An arginine on a helix of the target, a DUF3263 domain-containing protein from an unclassified Aeromicrobium, stood out in a site otherwise made largely of uncharged residues. The binder facing it was an antibody Fv of 220 residues. Every structure and every effect on binding described here was predicted by computation, not measured.

The target sequence was: MTAEDAVDETQDVEPTSRPRDVITESDHELIKIWSQAWRYPGMRNAKVMEVTGLSVTRAAQRLNELIDMPEALAAHPVEVNRLQRIRRKVPATVTGP

The starting antibody was: VH: DVQLQESGPSLVKPSQTLSLTCSVTGDSISNKLWSWIRKFPGNRLEYMGYVDRYGSTGYNPSLKSRISITRDTSKNQYYLDLNSVTTEDTATYYCANFLLDYWGQGTLVTVSA VL: DIVLTQSPATLSVTPGNSVSLSCRASQSVEDDLHWYQQKSHESPRLLIKYAGLRESGIPSRFRGRGRGTRFRLSINSVETEDFGMYFCQQSQEQLATFGGGTKLEIK

The predicted pose of the binder on its target:
Amino acid sequence: MTAEDAVDETQDVEPTSRPRDVITESDHELIKIWSQAWRYPGMRNAKVMEVTGLSVTRAAQRLNELIDMPEALAAHPVEVNRLQRIRRKVPATVTGP
Amino acid sequence: DVQLQESGPSLVKPSQTLSLTCSVTGDSISNKLWSWIRKFPGNRLEYMGYVDRYGSTGYNPSLKSRISITRDTSKNQYYLDLNSVTTEDTATYYCANFLLDYWGQGTLVTVSA
Amino acid sequence: DIVLTQSPATLSVTPGNSVSLSCRASQSVEDDLHWYQQKSHESPRLLIKYAGLRESGIPSRFRGRGRGTRFRLSINSVETEDFGMYFCQQSQEQLATFGGGTKLEIK
Repeated sequence: MTAEDAVDETQDVEPTSRPRDVITESDHELIKIWSQAWRYPGMRNAKVMEVTGLSVTRAAQRLNELIDMPEALAAHPVEVNRLQRIRRKVPATVTGP
Repeated sequence: DVQLQESGPSLVKPSQTLSLTCSVTGDSISNKLWSWIRKFPGNRLEYMGYVDRYGSTGYNPSLKSRISITRDTSKNQYYLDLNSVTTEDTATYYCANFLLDYWGQGTLVTVSA
Repeated sequence: DIVLTQSPATLSVTPGNSVSLSCRASQSVEDDLHWYQQKSHESPRLLIKYAGLRESGIPSRFRGRGRGTRFRLSINSVETEDFGMYFCQQSQEQLATFGGGTKLEIK
């Protein structure tokens, strides 16, 4: 068992068993949580992992996919617009807690 | 309500594979991250690794070539396999959630000829 | 790899007196520093999260402070049930690391 098992061909891609244009309940929560102001960035990361079941790094990858989806913008217009602005200033991967 | 319980052998011979099970009750393992930690004689704690909801893992680099963490959602269990053990792997092994706020009781595994 | 150094290794105290335990990180962990208690034959118990936030059910005599690389856990008026091991743990990185521990024992 190796890092390849943890970061195999799916490093930047969600499993194919879930259609890309389907937004789940955990996806809605991820958008809401990430867009909030957090006094402790580590608490945001913990909450993100709790609701998604993913490491922060993988959850950030999913979030980047979500904020490009029309359905996400329709459901969370303020949050998605803000997150898109933040992405312009920060690389696609999470830079820290 | 959430409880974690380690099970497996208490004695393993050098060069063998140490295999442990964590049984989780009071919550489903399917959509969360789960961890293994060990405590050596002398009270040193070492984080071993985790498994996420899709079965992807992150491992302590010191164990990377020897460790495997897997899960079986139908049994609500996740597992640790540690290959090629030596006496230096003697420790109390704990399962825990990723945030380390729920821990199992721990199980002592001795590696001895 | 973030190394957490705890001091002292052992701390002897008479119940009723107060103590302070130190944890130093080799690089900044910001607020991502947590404190655990472990008594003989028990699993670790989370006391303080994010440097200063007491976990539910933890007595107010336990207080944490610090940020960055230097952290302290204070126990005011130590009670007999407080004796045991204390560990700090960082969650700045996905793979946690722990300090070497401080043993709190009766004087």

Residues were numbered sequentially along each chain, not by an antibody convention. At the outset the arginine, target Arg58, formed a salt bridge with heavy-chain Asp52. The heavy-chain loops also covered target Gly53 and Leu54 in a loop and target Ala46 and Met49 on a helix, while the light chain met target Tyr40, Gly42, Met43 and Thr57. Each variant was made from, and compared with, the best design so far, called the template.

The first variant combined heavy-chain Arg53Lys and Ser56Ala, both in CDR-H2, and was predicted to bind more strongly than the starting template. The lysine preserved the arginine's hydrogen bonds to the backbone of target Thr52 and Gly53 and its packing against target Gly53 and Leu54, and it added packing against target Thr52. The alanine, like the serine, only grazed target Arg58. Because the pose shifted and the substitutions came together, neither could be credited alone. Both were carried forward.

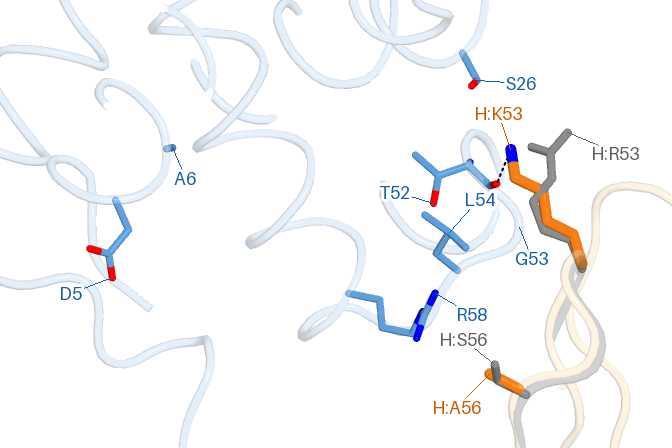
Heavy-chain Arg53Lys and Ser56Ala near target Thr52, Gly53, Leu54 and Arg58, with old side chains in gray, new ones in orange and target residues in blue. Throughout, dashed lines are the polar contacts of just the one model drawn; the text goes by what most predictions agree on, which may be fewer bonds.

Against this template, the variant with heavy-chain Ala56Gln and light-chain Asp32Tyr lost heavily on predicted affinity. The alanine had only brushed target Arg58, and the CDR-L1 aspartate had only brushed target Gly42. With both replaced, the antibody could not be placed reliably on the target. The larger side chains may have lacked room, but such faint original contacts offered little explanation. The template was kept.

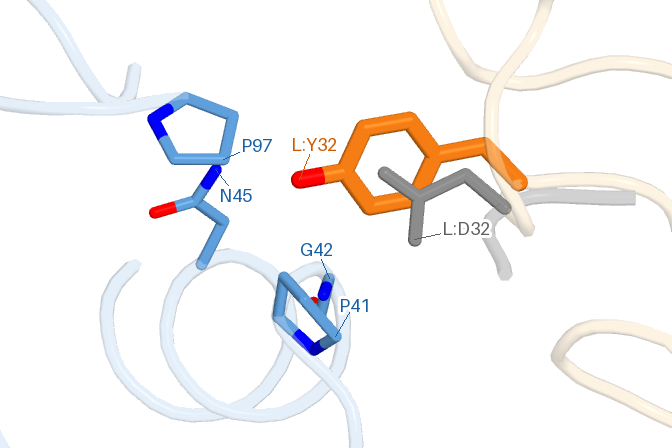
Light-chain Asp32Tyr with target Pro41, Gly42 and Asn45.

Grafting heavy-chain Lys53Asn and Phe98Tyr onto the template greatly loosened its modelled grip. The asparagine retained the backbone hydrogen bond and packing with target Gly53, but gave up the lysine's contacts with target Thr52 and Leu54. In CDR-H3, the tyrosine lay against target Met49 as the phenylalanine had. Either the asparagine's shorter reach or a hydroxyl in a nonpolar contact could have been costly, and neither substitution was retained.

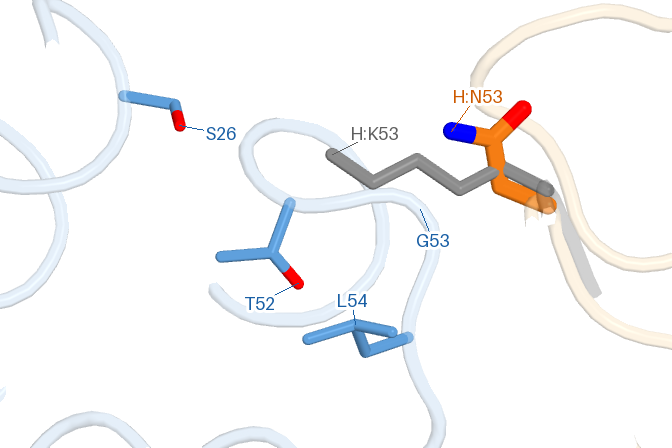
Heavy-chain Lys53Asn with target Thr52, Gly53 and Leu54.

The light-chain Tyr50Phe and Leu53Arg variant, modelled in complex with the target, was seemingly a weaker binder. Both positions lay in CDR-L2. The phenylalanine still rested on target Gly42 and Met43, but without the hydroxyl it lost the hydrogen bond to the backbone of that glycine. The arginine kept the leucine's contact with target Met43 while bringing a charge beside a hydrophobic side chain. Either change might have accounted for the decline, and the pair was dropped.

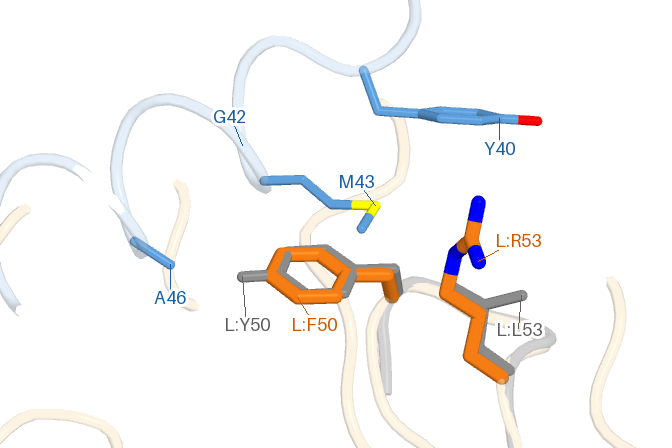
Light-chain Tyr50Phe and Leu53Arg with target Tyr40, Gly42, Met43 and Ala46, the old binder superimposed on the new pose.

Heavy-chain Phe98Met, set against the template, came out stronger in predicted binding. Both side chains packed against target Met49, so the partner of this CDR-H3 position was unchanged. Elsewhere, light-chain Gln94 gained a hydrogen bond to the backbone of target Val56. A plausible reading was that a slender, flexible methionine fitted against the helix better than a rigid ring and let the light chain settle. This variant became the template.

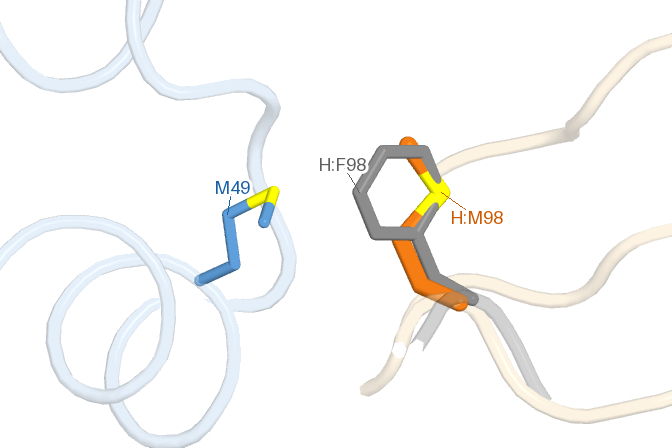
Heavy-chain Phe98Met beside target Met49.

Under heavy-chain Asp52Asn, the interface was predicted to become far weaker. In the template, this CDR-H2 aspartate lay against target Leu54 and no longer showed its initial salt bridge. The asparagine variant yielded no dependable pose. Since the two side chains are nearly the same size, the result suggested that negative charge mattered here, perhaps through attraction to nearby target Arg58, although the template's contacts did not show this directly. The aspartate stayed.

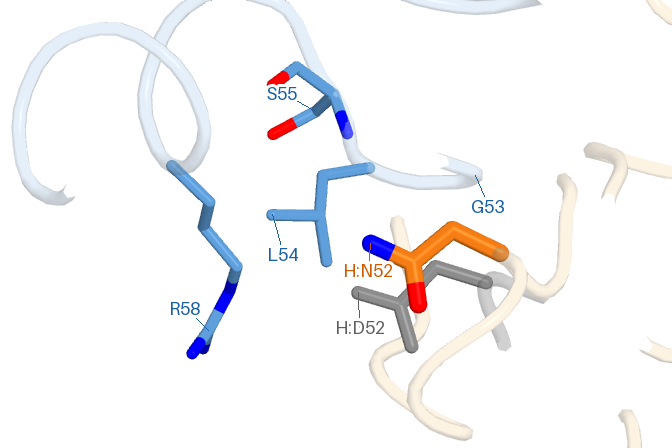
Heavy-chain Asp52Asn with target Gly53, Leu54, Ser55 and Arg58, the variant superimposed on the earlier design's pose.

Binding was next assessed for heavy-chain Asp52Glu with light-chain Gln94Asp, and the variant was computed to bind more strongly than the template. The glutamate, longer by a methylene group, kept the contact with target Leu54, packed against target Arg58 and formed a salt bridge with it. It also hydrogen-bonded to the side chain and backbone of target Ser55. In CDR-L3, the new aspartate lost the glutamine's bond to that serine but kept those to target Thr57 and the backbone of target Val56.

The pose shifted as well. Heavy-chain Leu33 gained contact with target Ser55, and heavy-chain Tyr54 with target Ser17 and Arg18, while heavy-chain Lys53 let go of target Thr52 and Leu54. The glutamate's reach was an attractive explanation, but its share could not be separated from that of the light-chain substitution. Both entered the template.

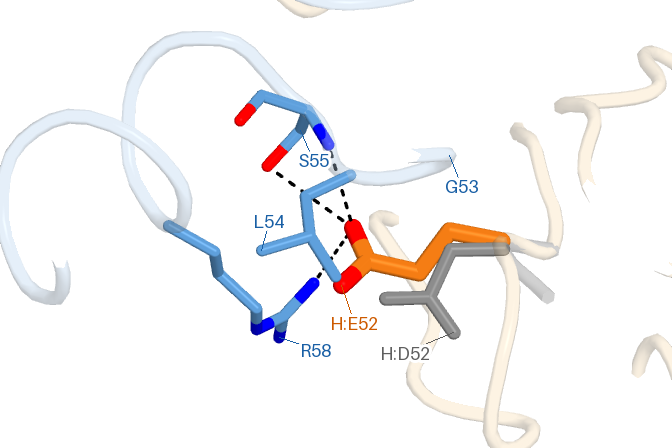
Heavy-chain Asp52Glu with target Gly53, Leu54, Ser55 and Arg58, the old binder superimposed on the new pose.

Against the new template, the heavy-chain Ala56Asp variant roughly tied on predicted affinity. The alanine by now packed against target Arg58, and the aspartate kept that contact and added a salt bridge. Charged groups must shed water to pair, and that cost may have cancelled the gain, especially with heavy-chain Glu52 already engaging the same arginine. The alanine was retained.

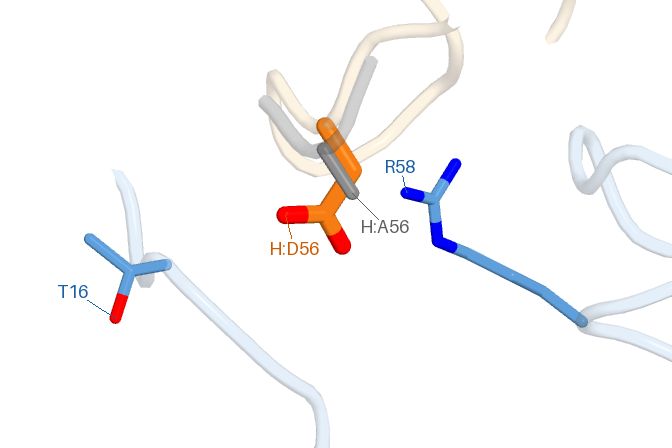
Heavy-chain Ala56Asp with target Thr16 and Arg58.

Grafting heavy-chain Met98Phe onto the template loosened its predicted grip. The restored ring still touched target Met49, but light-chain Asp94 lost its hydrogen bond to the backbone of target Val56. This mirrored the earlier exchange in a different background and supported the inference that the fit against target Met49 influenced how CDR-L3 was seated. The methionine stayed.

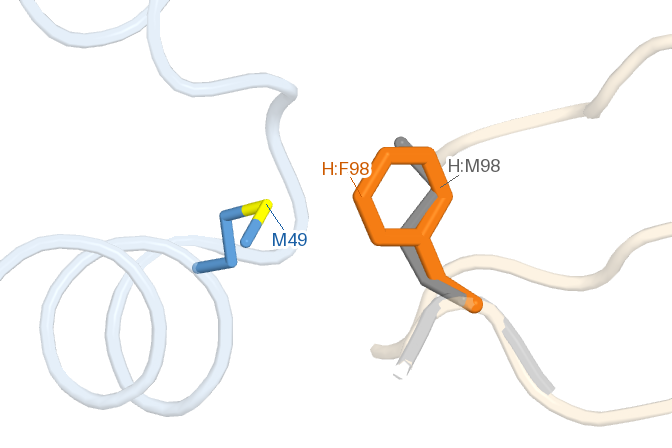
Heavy-chain Met98Phe beside target Met49.

The heavy-chain Leu33Tyr and Tyr54Glu variant, modelled with the target, appeared to be a much weaker binder. The CDR-H1 leucine had nestled among target Met49, Gly53, Leu54 and Ser55, and the CDR-H2 tyrosine had spanned target Pro15, Ser17, Arg18 and Leu54. No trustworthy arrangement of the complex emerged for the variant. Crowding at the first position and loss of a broad aromatic surface at the second were both possible causes. The template stood.

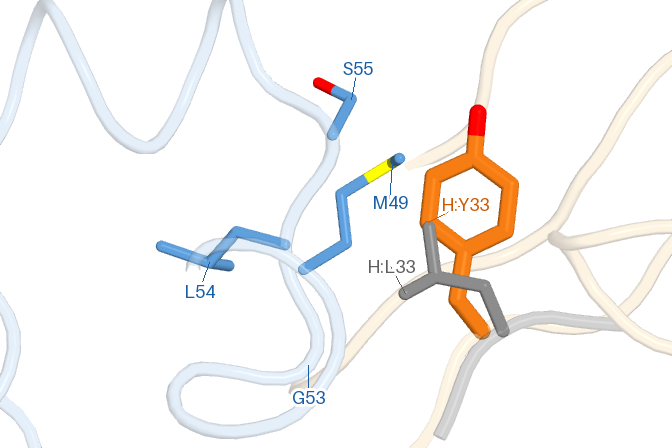
Heavy-chain Leu33Tyr with target Met49, Gly53, Leu54 and Ser55.

For heavy-chain Tyr50Met with light-chain Asp31Tyr versus the template, the prediction was weaker binding. The CDR-H2 tyrosine had leaned on target Ser55, which the methionine scarcely reached. In CDR-L1, the new tyrosine contacted target Tyr40 as the aspartate had, and light-chain Leu53 regained contact with target Met43. Thinner packing at the serine may have outweighed any benefit, although the substitutions were not tested apart. Neither was adopted.

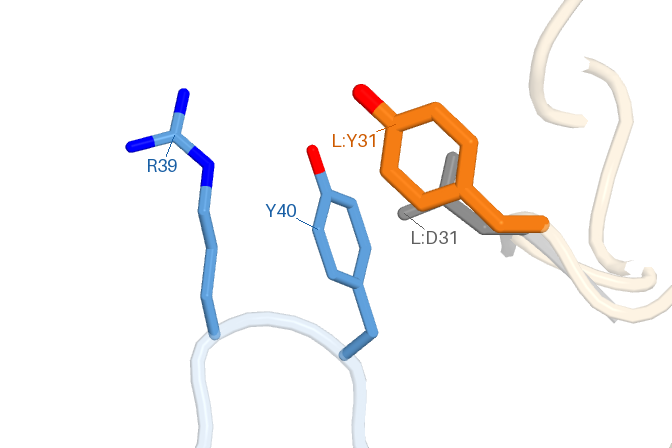
Light-chain Asp31Tyr with target Arg39 and Tyr40.

Under heavy-chain Glu52Tyr and light-chain Tyr50Val, the interface was expected to become far weaker. The first removed the carboxylate that engaged target Ser55 and Arg58. The second removed the side chain that covered target Tyr40, Gly42 and Met43 and hydrogen-bonded to the glycine's backbone. The variant had no reliable bound position, perhaps because both chains had lost a foothold at once. It was set aside.

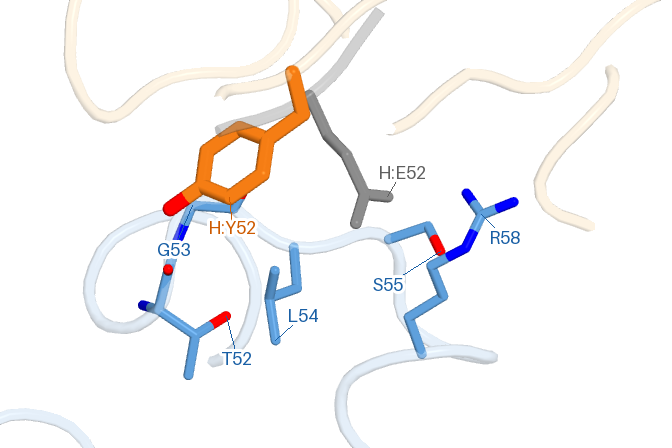
Heavy-chain Glu52Tyr with target Leu54, Ser55 and Arg58, the variant superimposed on the earlier design's pose.

When heavy-chain Thr57Asp and Leu99Phe were assessed together, the variant was predicted to bind less strongly than the template. The CDR-H2 aspartate kept the threonine's hydrogen bond to target Arg58, which was made through the antibody's backbone. The CDR-H3 phenylalanine kept the leucine's contact with target Ala46 and extended to target Met49. Light-chain Asp94 also gained packing with target Ser55 and a bond to the backbone of target Thr57. These added contacts did not explain the decline, and the template was unchanged.

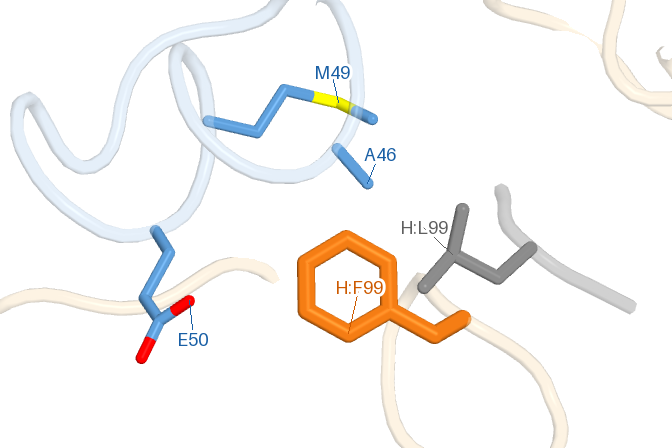
Heavy-chain Leu99Phe with target Ala46, Met49 and Glu50.

Against the template, the variant with heavy-chain Ala56Asp and light-chain Asp94Thr lost on computed affinity. The heavy-chain aspartate again formed a salt bridge with target Arg58. The light-chain threonine made no lasting contact, forfeiting the hydrogen bonds to target Val56 and Thr57. Since heavy-chain Ala56Asp alone had been about neutral in this same template, the threonine was the likelier cause. Neither was carried forward.

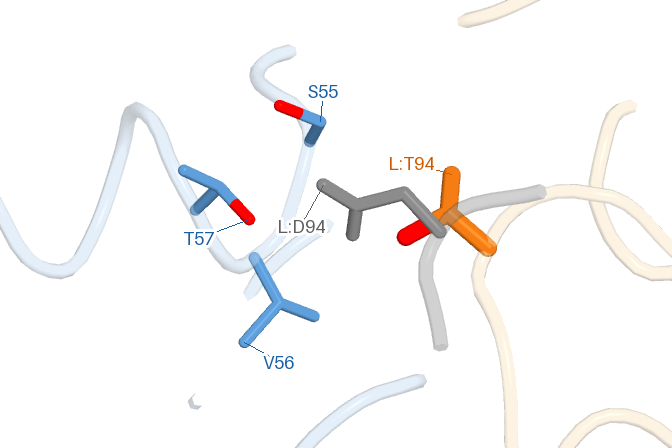
Light-chain Asp94Thr with target Ser55, Val56 and Thr57.

Grafting heavy-chain Tyr50Leu and Glu52Trp onto the template sharply loosened its predicted grip, and the antibody took up a different pose. The leucine left the tyrosine's partner, target Ser55, and only skimmed target Met49. The tryptophan lay against target Val51, Thr52 and Gly53, with none of the glutamate's polar bonds to target Ser55 and Arg58. A bulky neutral ring probably could not replace that network, though the leucine may have contributed. The template was kept.

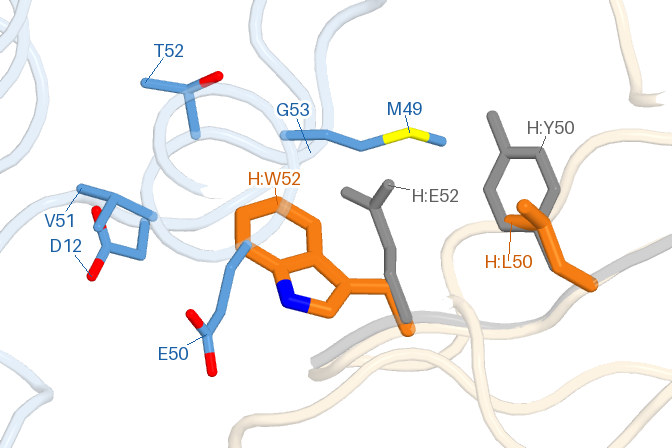
Heavy-chain Glu52Trp and Tyr50Leu with target Met49, Val51, Thr52 and Gly53, the old binder superimposed on the new pose.

The best design overall therefore carried heavy-chain Asp52Glu, Arg53Lys, Ser56Ala and Phe98Met, together with light-chain Gln94Asp. It was predicted to bind far better than the starting antibody, and its interface was modelled with confidence.

Its sequence was: VH: DVQLQESGPSLVKPSQTLSLTCSVTGDSISNKLWSWIRKFPGNRLEYMGYVEKYGATGYNPSLKSRISITRDTSKNQYYLDLNSVTTEDTATYYCANMLLDYWGQGTLVTVSA VL: DIVLTQSPATLSVTPGNSVSLSCRASQSVEDDLHWYQQKSHESPRLLIKYAGLRESGIPSRFRGRGRGTRFRLSINSVETEDFGMYFCQQSQEDLATFGGGTKLEIK

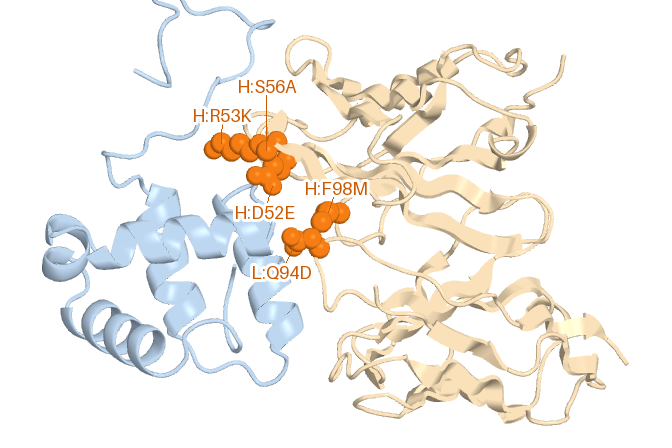
The whole final complex, with the target in pale blue, the antibody in pale orange and the side chains that differ from the start as orange spheres.

Taken together, the predictions favored an acidic side chain at heavy-chain position 52, where glutamate reached target Ser55 and Arg58, and a flexible methionine at heavy-chain position 98 against target Met49. These positions had the clearest support, from single substitutions. At light-chain position 94, they favored a polar residue, such as aspartate, able to hydrogen-bond to target Val56 and Thr57.

Paired substitutions gave less direct support to the surrounding residues. On the heavy chain, these were the aliphatic Leu33 and Leu99, the aromatic Tyr50 and Tyr54, and Lys53, whose backbone paired with target Gly53. On the light chain, Tyr50 offered both a ring and a hydroxyl to the surface around target Gly42. Heavy-chain position 56 accepted alanine or aspartate, and a framework salt bridge from heavy-chain Arg71 to target Glu14 went untested.

The predictions disfavored neutral or bulky residues at heavy-chain position 52, aromatic rings at heavy-chain position 98, and loss of the light-chain hydrogen bonds to the target backbone. Variants that put rings in place of heavy-chain Leu33 or Leu99 also fared worse, though each carried a second substitution. Extra contacts alone were no guide: the models favored a well-placed charge beside the target's arginine and pliable, aliphatic packing against the helix bearing target Met49.